# A nanobody against FliS, one substitution at a time

The starting design is a 123-residue nanobody modelled against the flagellar secretion chaperone FliS from Rhodospirillales.

Target sequence: MAMDATPLRSEELLSLPPSRLVVTLYDETIGALRASIQAIHRKDIEARCNAVNSASELLATLYLCLDHEQGGEVADNLGRLYSFLIPRLQRINVYNDVETAEDAIRLLLPLRDSWHELDRQIEAGSPVSPAA

Starting nanobody: QVQLVESGGGLVQAGGSLRLSCAASESISSFVAMGWFRQAPGPEREFVATIIGIFGVAYYRNSVKGRFTISRDNAKNTVYLQMNNMKPEDTAVYYCAATRRGIGLDSDDYDYWGQGTQVTVSS

The predicted pose of the binder on its target:
Amino acid sequence: MAMDATPLRSEELLSLPPSRLVVTLYDETIGALRASIQAIHRKDIEARCNAVNSASELLATLYLCLDHEQGGEVADNLGRLYSFLIPRLQRINVYNDVETAEDAIRLLLPLRDSWHELDRQIEAGSPVSPAA
Amino acid sequence: QVQLVESGGGLVQAGGSLRLSCAASESISSFVAMGWFRQAPGPEREFVATIIGIFGVAYYRNSVKGRFTISRDNAKNTVYLQMNNMKPEDTAVYYCAATRRGIGLDSDDYDYWGQGTQVTVSS
Repeated sequence: MAMDATPLRSEELLSLPPSRLVVTLYDETIGALRASIQAIHRKDIEARCNAVNSASELLATLYLCLDHEQGGEVADNLGRLYSFLIPRLQRINVYNDVETAEDAIRLLLPLRDSWHELDRQIEAGSPVSPAA
Repeated sequence: QVQLVESGGGLVQAGGSLRLSCAASESISSFVAMGWFRQAPGPEREFVATIIGIFGVAYYRNSVKGRFTISRDNAKNTVYLQMNNMKPEDTAVYYCAATRRGIGLDSDDYDYWGQGTQVTVSS
């Protein structure tokens, strides 16, 4: 029986704490962008296209998770960033553009690191719980 | 120069409720996180609650979960802490805190602080 758990599934996402979910989405996005760079170096067109599609879908998921009412200007700015990046990722497919993938990673890493630090603080035994 | 002003503190009997408010002098729309800390007699401010608005999540110290609720109203530039079923160990000075640069549960993660409001829970 084949396991179809390699891409994130809705059930797996729902079982994660909120901070872990956000870190996971960023890590998977960055991982897909790195996979597209590796695929370019190997001249593996199918792997490159699959990786770009995955990164685009993960960014769209992050976009749809934004809470504009509670997050205000910060959520709005992140939404503009994600909606700017998603179509730009196609430059990776059209031009084998490693720089576009690297630039996206550079923008996403600080965001990922912020959520990872929160997740670390929760795991370090601070007695805290998410609201839901 | 952001100013945070707490209000709503005071004396309450055990089992009672208080609602703290934290009004900001500027729009809170740009803060990544806002929260509440408290300091009882002793050396440390302790985390109570934070709301991280960009994905609509809140976190609570375990000893207050189910009794305290944090909420944020960007239109009113205000963060609230509803404290129910209060206990003597909740007695402390409560501080509102905010940050634009990151998210976290430690006092060092927050850049802007109010002056504090005393909350006293009598037995």

Residues are numbered sequentially along each chain, not by an antibody scheme. However plausible they look, the structures and binding effects here are all computed, not measured.

The nanobody's CDR2 loop lays I52, I54, F55 and V57 against the target's helices, around W115. CDR3 sits beside target L118 and Q121, and CDR1 reaches target E73. The end of CDR2 and the framework after it run along the target's tail, from P127 to A131. Each round makes one substitution in the working design, the best one so far.

Round 1. Binder I54 rests against target V74, L78 and W115 and shares a backbone hydrogen bond with D67. Does I to N at position 54 make a worse binder than the starting design? Prediction: yes, far worse. No reliable bound arrangement emerges. Asparagine is similar in size but polar, and burying its amide among oily side chains is probably costly.

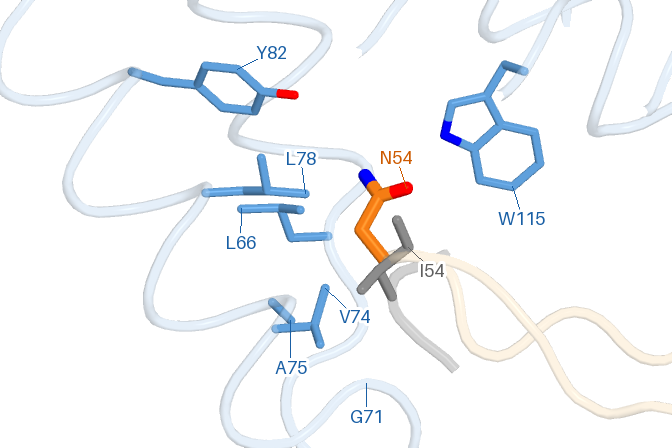
I to N at position 54 near target V74, L78 and W115, with the old side chain gray, the new one orange and target residues blue. These views use one predicted model apiece and draw its polar contacts as dashes; the discussion ignores those that don't recur across predictions.

Round 2. Binder F55 nestles among target V22, L62, C65, L66 and W115. Which way does affinity move with F to Y at position 55? Prediction: downward. Tyrosine keeps those contacts and adds hydrogen bonds to target Y82 and the backbone of L62. The contacts alone don't explain the loss, but the new bonds may not repay the cost of stripping water from the hydroxyl.

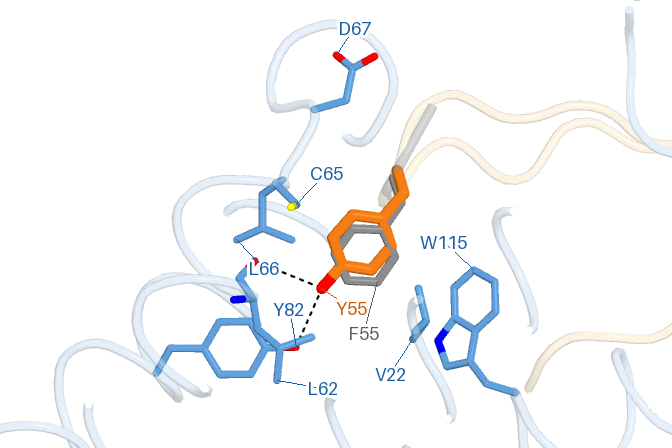
F to Y at position 55, with target L62, Y82 and W115.

Round 3. In CDR1, binder S29 makes a backbone hydrogen bond with target E73. Which binds more tightly, the working design or the variant with S to R at position 29? Prediction: the working design, by far. The variant cannot be placed on the target with confidence. Despite the acidic E73 nearby, arginine may be too bulky where the backbones meet.

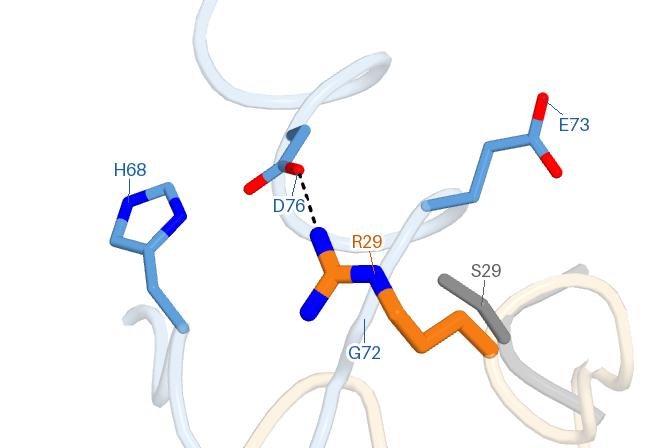
S to R at position 29, with target H68, E73 and D76.

Round 4. In CDR3, binder L105 touches target L118 and V128, and its backbone hydrogen-bonds to Q121. Is there any binding benefit from L to V at position 105? Prediction: yes, there is. Valine keeps the hydrogen bond and the V128 contact, and leans on Q121 instead of L118. Elsewhere, binder K65 gains a hydrogen bond to target S129 and contact with A131. The shorter side chain may let the target's tail settle closer. V105 joins the working design.

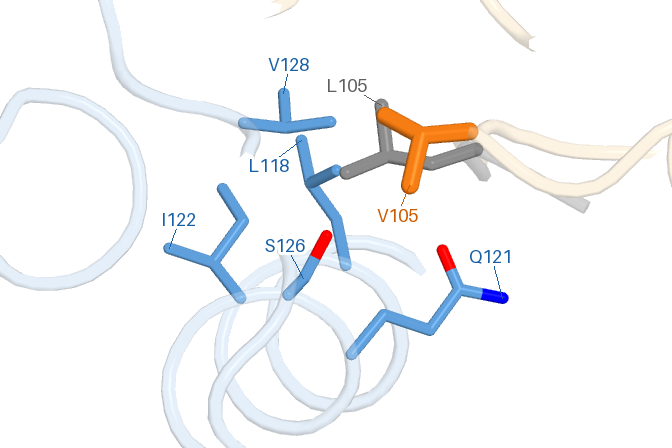
L to V at position 105, with target L118, Q121 and V128.

Round 5. Binder F55 now contacts target V22, C65, L66 and W115. Is F to V at position 55 harmful or helpful to the complex? Prediction: very harmful. The modelling finds no convincing complex. Valine is hydrophobic too, but probably too short to fill the space the ring occupies.

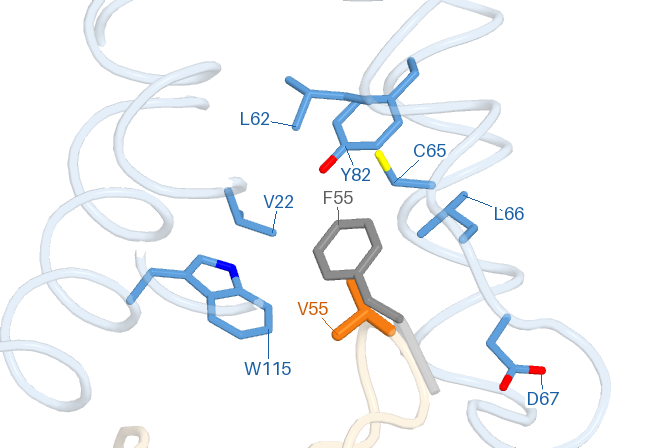
F to V at position 55, with target V22, C65, L66 and W115.

Round 6. Binder G53, in CDR2, pairs its backbone with that of target G71. Is binding weaker after G to T at position 53? Prediction: yes, much weaker. The nanobody's placement becomes uncertain. Glycine permits close approaches and backbone angles that a branched residue resists, and this loop may depend on either.

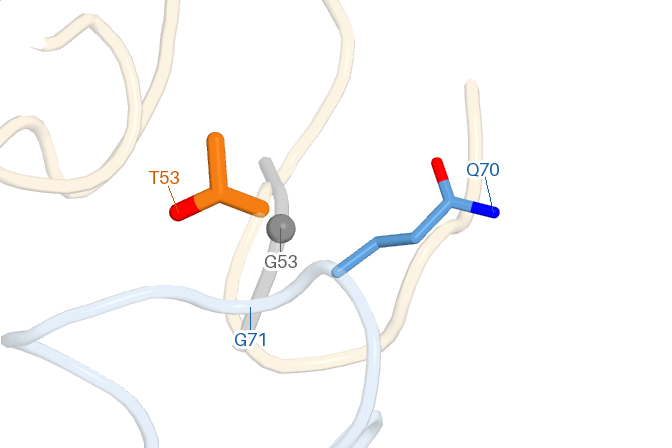
G to T at position 53, with target Q70 and G71.

Round 7. With V105 in place, binder I54 still touches target V74, L78 and W115 and bonds to the D67 backbone. Where does affinity go with I to N at position 54 in this background? Prediction: sharply down. Again there is no dependable binding geometry. Seeing this in both backgrounds supports the idea that the patch needs a nonpolar partner.

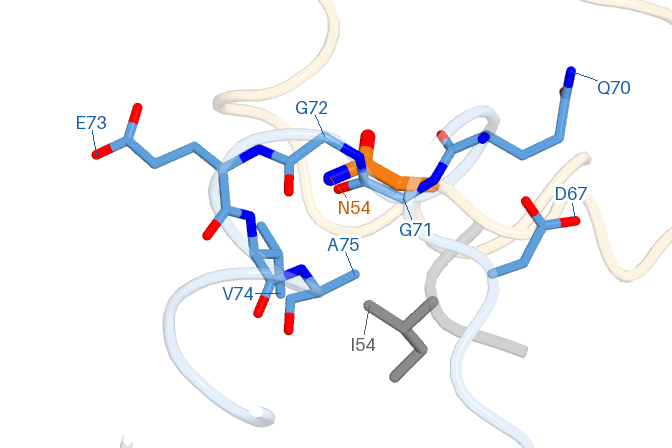
I to N at position 54, laid onto the earlier design's pose, with target D67, G71 and V74.

Round 8. Binder I103, in CDR3, lies against target S114, W115 and L118. Which holds the target more tightly, the variant with I to L at position 103 or the working design? Prediction: the working design, by a wide margin. No trustworthy fit is found for the variant. Leucine has the same atoms but branches one carbon farther out, so shape appears to matter against this helix.

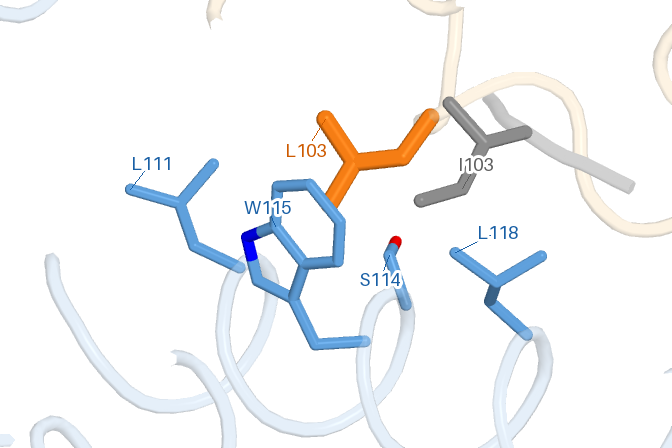
I to L at position 103, with target S114, W115 and L118.

Round 9. The ring of binder F55 sits among target V22, C65, L66 and W115. Does binding gain anything from F to D at position 55? Prediction: no, it is a major liability. The bound structure is left in doubt. Aspartate removes the ring and would put a charge in a largely nonpolar pocket, both probably costly.

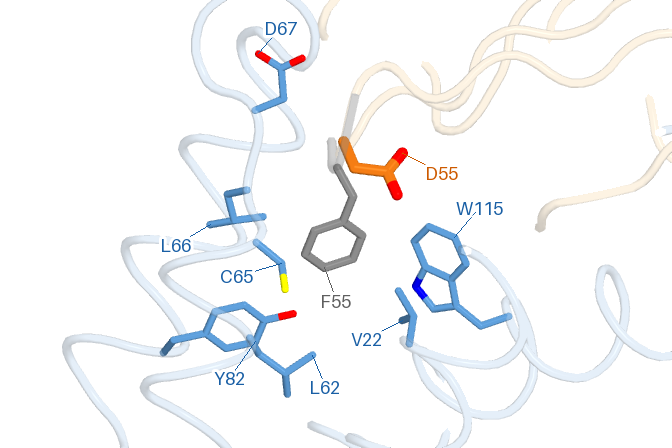
F to D at position 55, with target V22, L66 and W115.

Round 10. Binder I103 meets the target helix at S114, W115 and L118. Does I to W at position 103 help or harm the complex? Prediction: it does great harm. The chains find no well-defined fit. Tryptophan is probably too large, which, together with the leucine result, suggests a site closely matched to isoleucine.

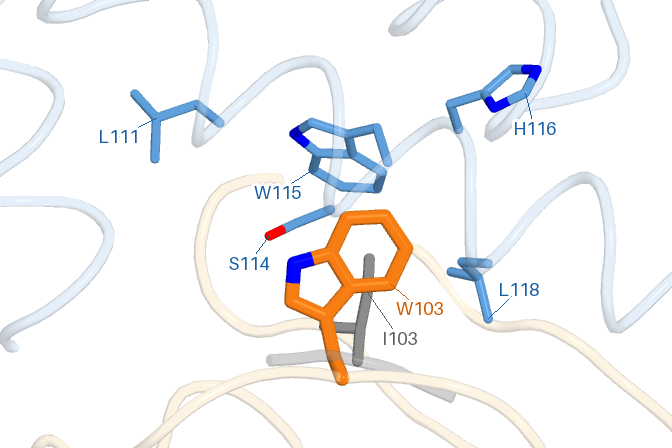
I to W at position 103, with target L111, W115 and L118.

Round 11. Binder Y59, in CDR2, hydrogen-bonds to the backbone and side chain of target S19 and touches L118, I122, S129 and P130. Does Y to V at position 59 leave a poorer binder? Prediction: yes, much poorer. Valine retains only L118 and I122, and binder K65 loses its contact with target A131. The small side chain apparently cannot bridge the target's helices and tail.

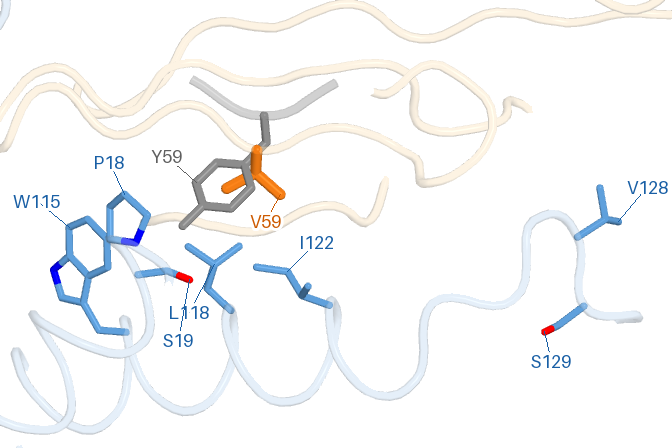
Y to V at position 59, with target S19, L118 and I122.

Round 12. Binder S29 meets target E73 backbone to backbone. In which direction does S to L at position 29 shift affinity? Prediction: steeply downward. No credible docking results. Since both charged arginine and neutral leucine fare badly, the likelier cause is added bulk or the loss of serine's role in shaping the loop.

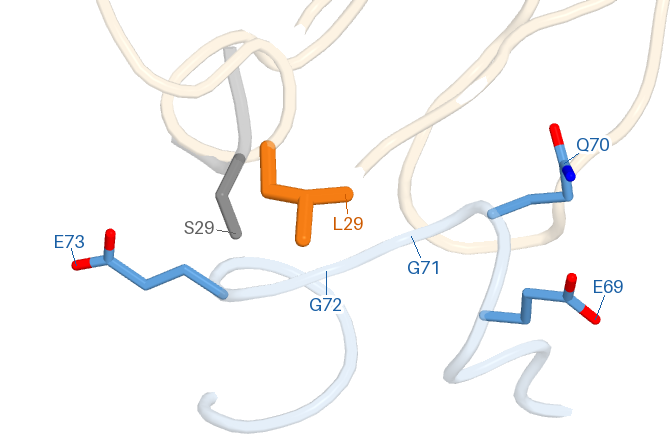
S to L at position 29, laid onto the earlier design's pose, with target G71, G72 and E73.

Round 13. Binder Y59 offers its hydroxyl to target S19 while resting on L118, I122, S129 and P130. Which is the tighter binder, the working design or the variant with Y to F at position 59? Prediction: the working design, by a long way. The variant has no clear seat on the target. Phenylalanine lacks only the hydroxyl, which valine also lacks, so hydrogen bonding to S19 looks important.

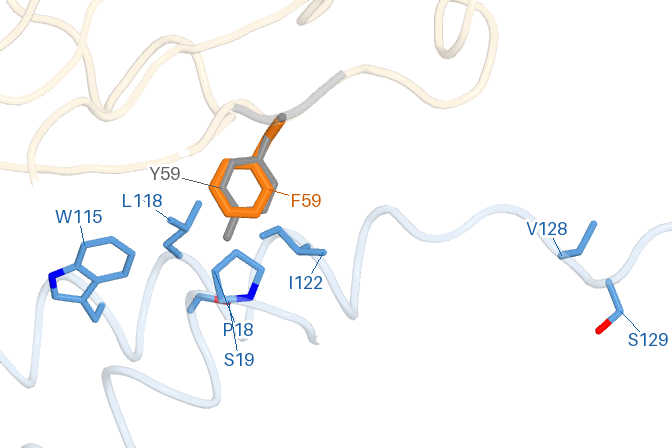
Y to F at position 59, with target P18, S19 and L118.

Round 14. Binder G104, in CDR3, only grazes target L118 and Q121. Is any binding gained with G to Q at position 104? Prediction: none, and a great deal is lost. The complex cannot be modelled with confidence. Such light contacts don't explain this, but glycine may allow the turn that positions binder I103 and V105.

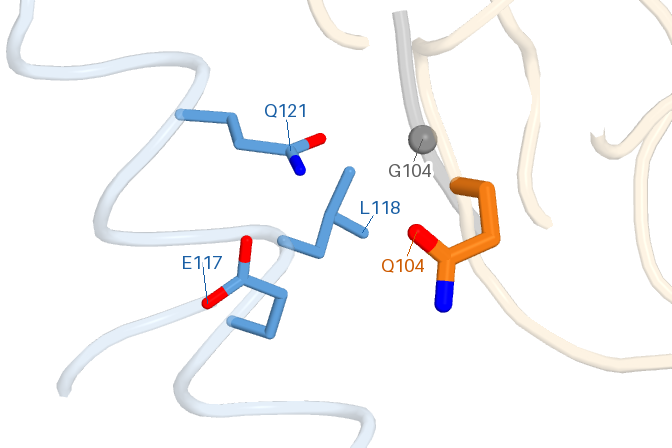
G to Q at position 104, with target E117, L118 and Q121.

Round 15. Binder A58, in CDR2, shares a backbone hydrogen bond with target A131. Is A to T at position 58 helpful or harmful to the complex? Prediction: helpful. Threonine makes the same bond, so its contacts don't account for the gain. It tends to favor an extended backbone, which may steady this stretch beside the target's tail. T58 joins the working design.

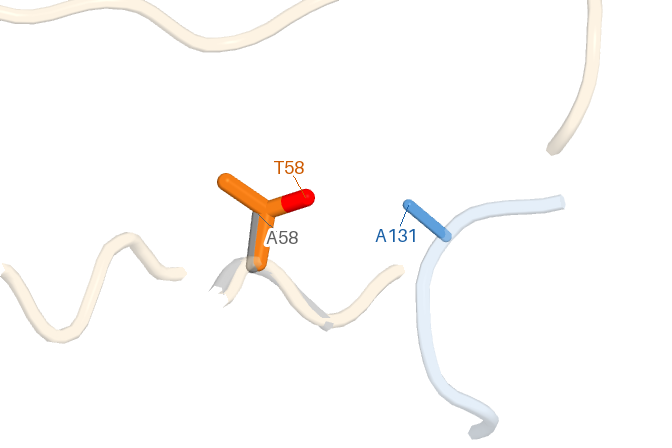
A to T at position 58, with target A131.

The best design overall carries L to V at position 105 and A to T at position 58. It is predicted to bind far better than the starting design, and its interface is modelled with confidence.

Final nanobody: QVQLVESGGGLVQAGGSLRLSCAASESISSFVAMGWFRQAPGPEREFVATIIGIFGVTYYRNSVKGRFTISRDNAKNTVYLQMNNMKPEDTAVYYCAATRRGIGVDSDDYDYWGQGTQVTVSS

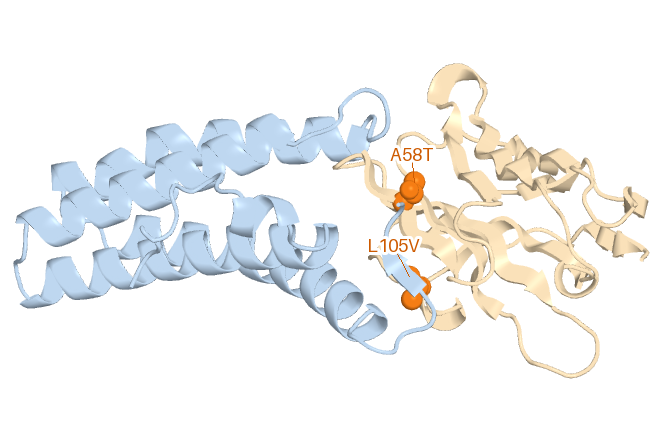
The whole final complex, target pale blue and binder pale orange, with the substituted side chains T58 and V105 as orange spheres.

So what does FliS want from a binder? The predictions favor closely fitted hydrophobic side chains around target W115: isoleucine at binder positions 54 and 103 and phenylalanine at 55, with the unvaried I52 and V57 alongside. At position 59 they favor tyrosine, whose ring spans helix and tail while its hydroxyl reaches target S19.

Along the target's tail, they prefer the compact, branched T58 and V105. Binder Y60, N62 and K65 add hydrogen bonds to that tail, and D106 and D109 bond to target Q121, though no round tests them.

The predictions also favor keeping serine at binder position 29 and glycine at 53 and 104. They argue against bulk at those sites, polar groups at 54 or 55, a small side chain at 55, a reshaped one at 103, and losing the hydroxyl at 59.